User: The target is a cytochrome P460 domain-containing protein from Steroidobacter: MLLGQSASSEGTPAAAAPTTDRVGFPKDYRTRFKVLGVIVKEQALRVSTVYGNEQAATVTSRDHLPFPEGSIILVEFSDALRDANNQVVRDANGALQRGEVDHIDVMKRGKGFGETYGENRSGEWEFTGYRLDGSYTTPPEKSAQCAACHRTAGPENDFVFRMRAAPARM

The starting minibinder is: QIKVYSNSDELLDFLLTNEAPSPSEEDVDRMASLVKGDVAVYLTNDDGDTVRFELPPDDPNLRSNLRRLYNSYKEFDELVV

The structures and the effect of each mutation are computed predictions, not measurements. What does R68T do to the binder?

Model: R68 sits in the binder's third helix, and its partners are unknown because the starting design has no reliable placement on the target. The mutant is predicted to bind worse. It cannot be placed either, so contacts offer no explanation. The starting design remains the template, the best design so far.

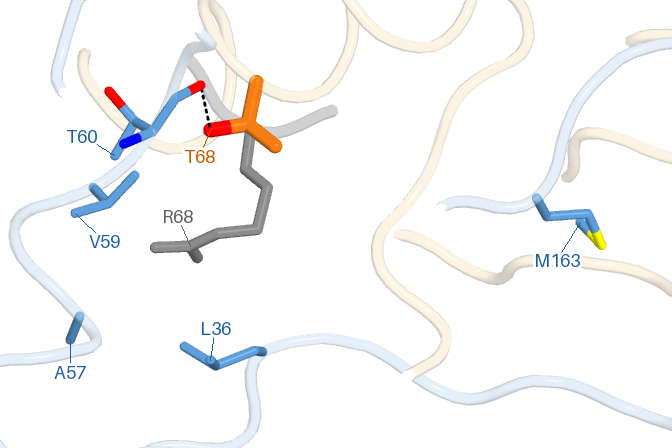
R68T, with the old side chain in gray, the new one in orange, and target L36, A57, V59 and T60 in blue. Dashes in these pictures mark polar contacts in a single prediction; the discussion ignores those that don't recur across predictions.

User: What about N45Q?

Model: N45, in the binder's second strand, likewise has no contacts that can be assigned. Lengthening it to glutamine is predicted to weaken binding. The binder's position stays uncertain, leaving the cause open, and N45 is retained.

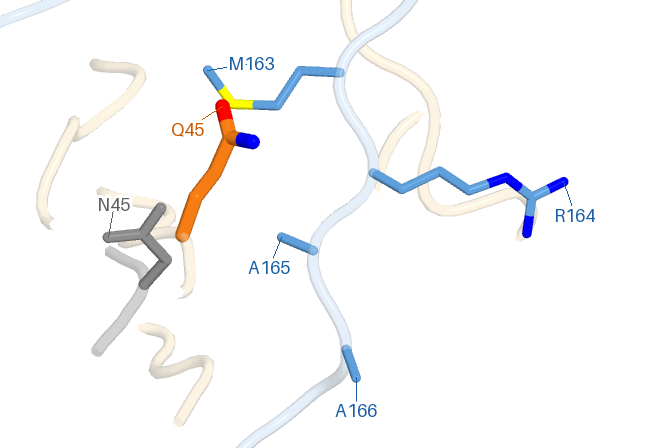
N45Q with target M163, R164, A165 and A166.

User: How does R68N fare?

Model: This swaps the same helix arginine, its partners still unknown, for a short, neutral amide. The mutant is predicted to bind more weakly, and the template stands. No dependable pose emerges, though both threonine and asparagine give up length and positive charge, so either property may matter.

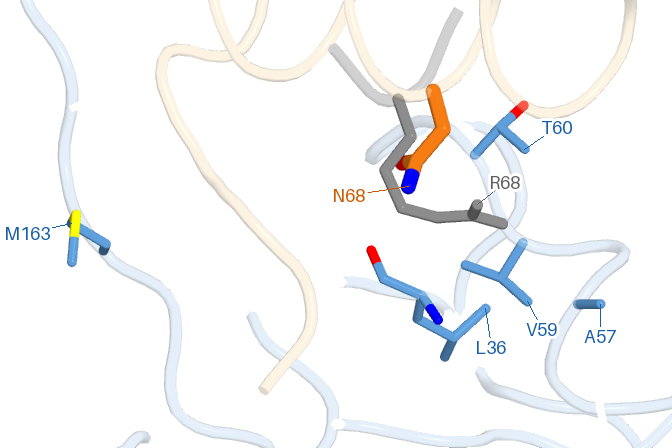
R68N with target L36, A57, V59 and T60.

User: And E78A?

Model: E78 lies in the binder's fourth strand, with no trustworthy contacts to describe. With alanine there, the design is predicted to bind far better and becomes the template. The binder now takes a definite position, with A78 making a backbone-to-backbone hydrogen bond to target M163. A small, uncharged side chain probably lets the two strands pair where glutamate was too large or too polar.

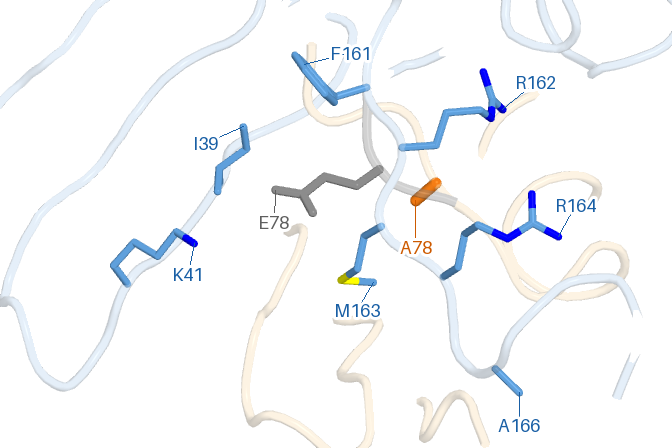
E78A with target I39, K41, F161, R162 and M163.

User: What does R68H do on this template?

Model: Binder R68 can now be seen lying against target L36 and T60 and hydrogen bonding to the backbone of A57 and V59. Histidine is predicted to weaken binding, so arginine stays. H68 still touches T60 and bonds to the L36 backbone, while binder R52 gains a salt bridge with target D91. The bonds to A57 and V59 are gone, probably because histidine lacks the reach.

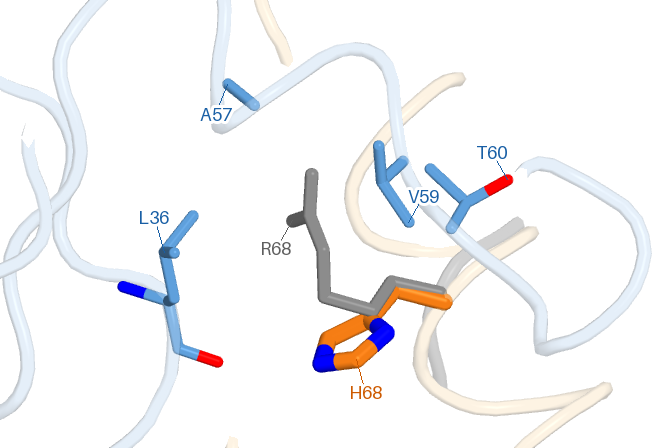
R68H with target L36, A57, V59 and T60.

User: What happens with E54F?

Model: E54, in the binder's third strand, only grazes target V38. This mutant is predicted to bind worse and is set aside. The phenylalanine finds no lasting partner. Binder R52 trades its hydrogen bond to the target L96 backbone for a salt bridge with D91, binder N7 loses touch with target N93, and binder D49 settles against target K41. The ring seems to disturb nearby polar contacts while adding no packing of its own.

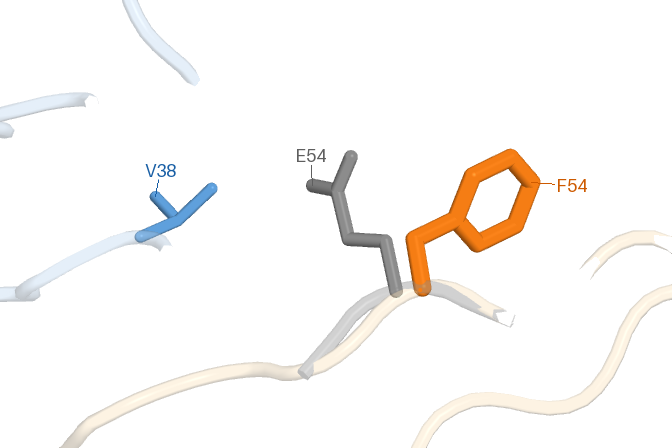
E54F with target V38.

User: How about Q1E?

Model: Q1, at the binder's N-terminus, lightly brushes target A165. Predicted binding is about the same, and the template keeps Q1. Glutamate skims target A165 and A166, and binder N45 loses its hydrogen bond to the target R164 backbone. The position is probably too peripheral for its charge to matter much.

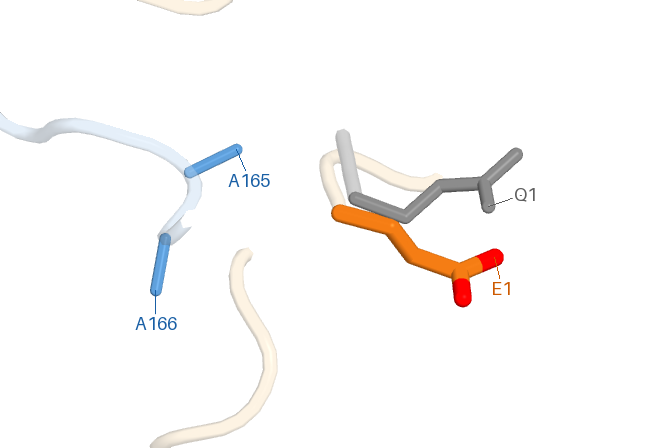
Q1E with target A165 and A166.

User: What is the effect of R68E?

Model: This reverses the charge of the arginine that rests on target L36 and T60 and bonds to the backbone of A57 and V59. The mutant is predicted to bind far more weakly and is dropped. It no longer has a reliable pose. Glutamate cannot donate hydrogen bonds to backbone carbonyls, and the results for threonine, asparagine and histidine also suggest that this site favors a long, positively charged donor.

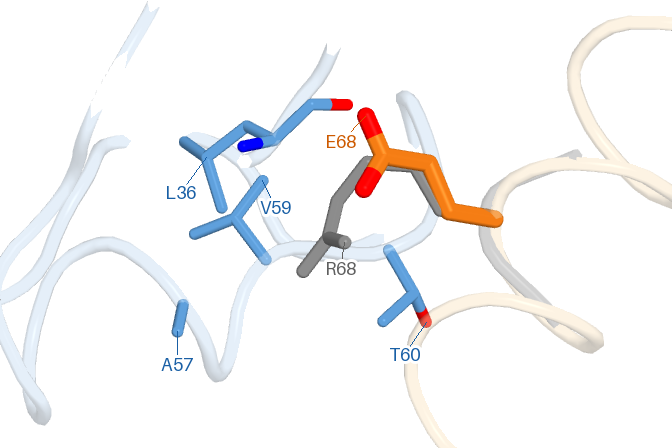
R68E overlaid on the template's pose, with target L36, A57, V59 and T60.

User: And D49E?

Model: D49, in the binder's third strand, forms a salt bridge with target K41 and touches M163. Glutamate is predicted to weaken binding sharply, so D49 stays. The binder's placement becomes uncertain. Since the charge is unchanged, the likely problem is geometry, with the extra methylene misplacing the carboxylate or crowding the site.

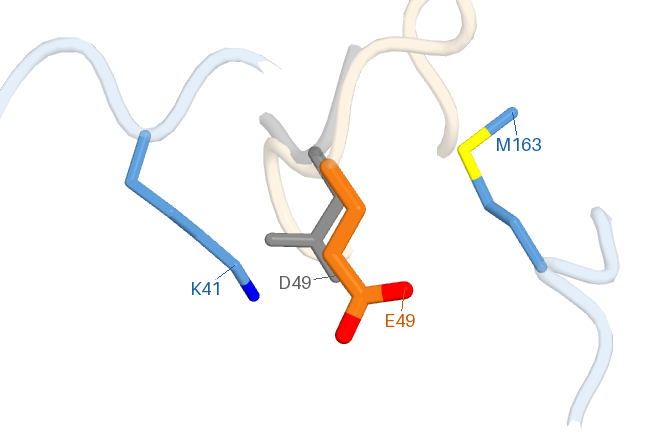
D49E overlaid on the template's pose, with target K41 and M163.

User: What does L79E do?

Model: L79, in the binder's fourth strand, rests against target V160. The mutant is predicted to bind much worse, leaving the template unchanged. Its contacts cannot be assigned with confidence, but pressing a carboxylate against a nonpolar surface probably costs both hydration and the packing that leucine supplies.

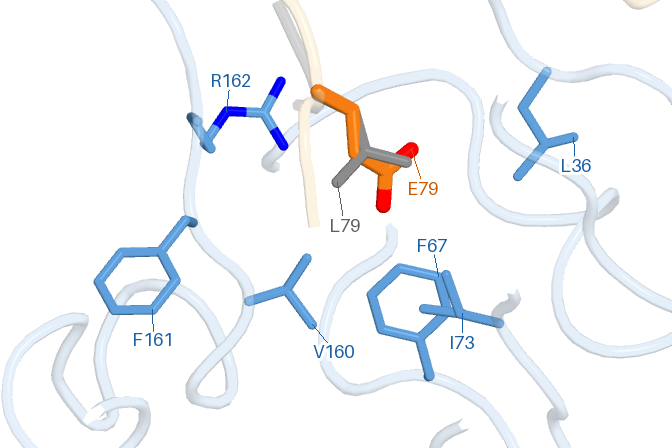
L79E with target L36, F67, I73 and V160.

User: How does V51M compare?

Model: V51, in the binder's third strand, sits against target M163. With methionine, the design is predicted to bind more weakly, so valine is kept. M51 still meets M163. Binder D49, R52 and V81 gain contacts with target K41, D91 and M107 respectively, while binder N7 loses target N93. These shifts do not clearly explain the result, though a compact, beta-branched valine may hold the strand better than a flexible methionine.

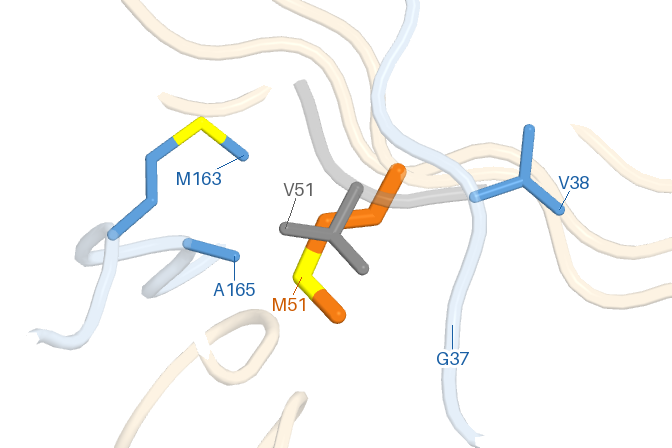
V51M with target G37, V38, M163 and A165.

User: What about F76G?

Model: F76, in the loop before the binder's fourth strand, shares a backbone hydrogen bond with target A165. Glycine is predicted to strengthen binding greatly, and F76G joins E78A in the template. G76 preserves that bond. Elsewhere, binder E54 gains a salt bridge with target R98 and binder N65 bonds to the target V35 backbone, although binder R52 comes near the similarly charged R98. Removing the ring or freeing the backbone may let the whole binder seat more comfortably.

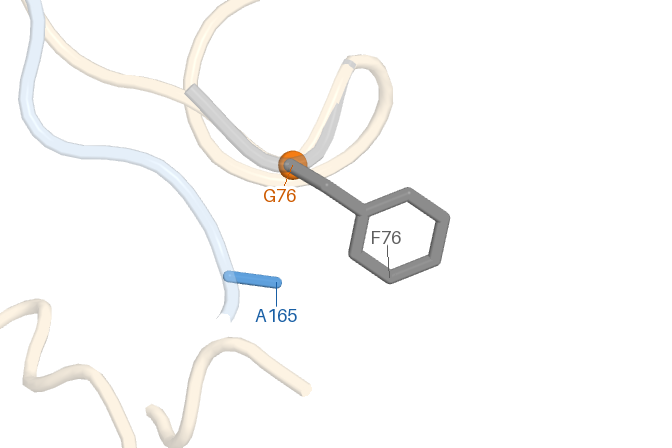
F76G with target A165.

User: What happens with V80I?

Model: V80, near the binder's C-terminus, nestles among target I39, F161, R162 and M163 and makes a backbone hydrogen bond with F161. Predicted binding is essentially unchanged, so the template keeps valine. Isoleucine makes the same contacts, suggesting that the site has room for an extra carbon but gains nothing from it.

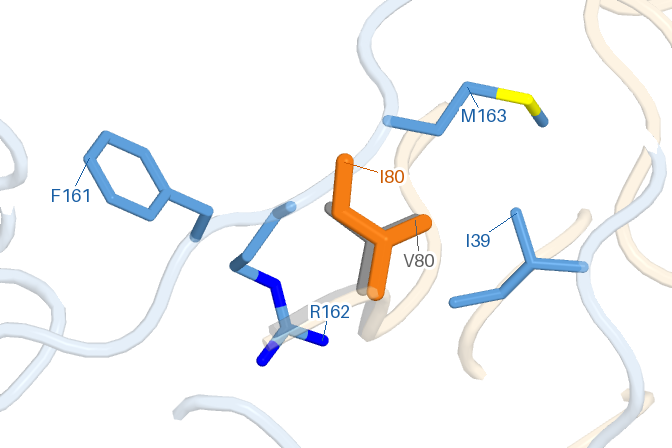
V80I with target I39, F161, R162 and M163.

User: And I2F?

Model: I2, in the binder's N-terminal loop, touches target A165. This mutant is predicted to bind more tightly and becomes the template. F2 spreads across target M163, R164 and A165, and binder D46 gains a backbone-to-backbone hydrogen bond with A165. The broad ring probably covers and steadies more of this segment than isoleucine can.

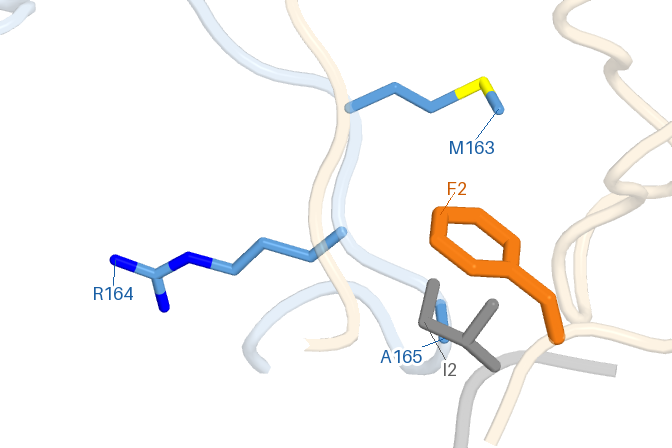
I2F with target M163, R164 and A165.

User: How does T50S fare?

Model: T50, in the binder's third strand, pairs its backbone with that of target V40. The mutant is predicted to bind about as well as the template, which keeps T50. Serine preserves the pairing, though binder N45 loses its bond to the target R164 backbone and binder D49 its salt bridge with target K41. Position 50 appears to work mainly through its backbone.

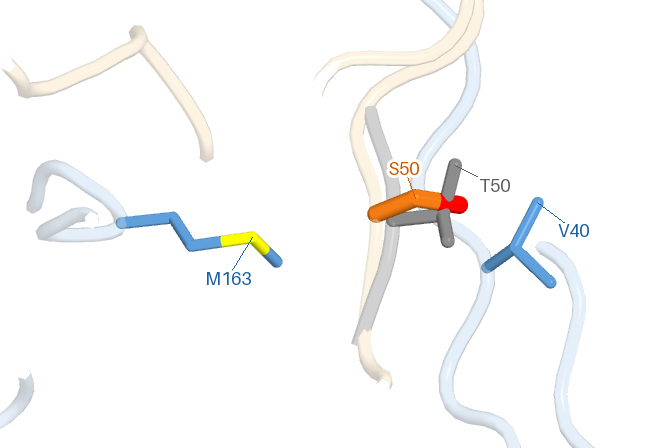
T50S with target V40 and M163.

User: Which design is best overall, and what does this target want from a binder?

Model: The design carrying I2F, F76G and E78A leads, and is predicted to bind far better than the start: QFKVYSNSDELLDFLLTNEAPSPSEEDVDRMASLVKGDVAVYLTNDDGDTVRFELPPDDPNLRSNLRRLYNSYKEGDALVV

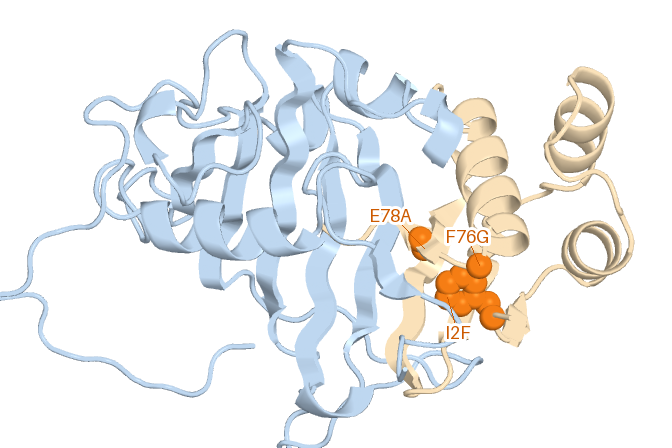
The whole final complex, with the target in pale blue, the binder in pale orange, and the side chains changed by I2F, F76G and E78A as orange spheres.

The predictions favor backbone pairing along two stretches of the target. Binder G76, A78, V80 and V81 hydrogen bond along target F161 to A165, while binder T50 and R52 pair with target V40 and V38. The largest predicted gains come from small residues at 76 and 78, which probably let the backbones meet.

Around this pairing, nonpolar side chains are favored: an aromatic ring at binder position 2 over target M163 to A165, a compact valine at 51 against target I39 and M163, leucine at 79 on target V160, and valine or isoleucine at 80. Among the polar positions, the predictions prefer arginine at 68, reaching the backbone of target A57 and V59, and the short aspartate at 49, beside target K41. Glutamate is preferred to phenylalanine at 54, and in the final design it pairs with target R98.

Binder positions 1 and 50 tolerate the modest changes tried. The predictions argue against glutamate at 49, 78 or 79, phenylalanine at 76, methionine at 51, and shorter or acidic replacements for R68.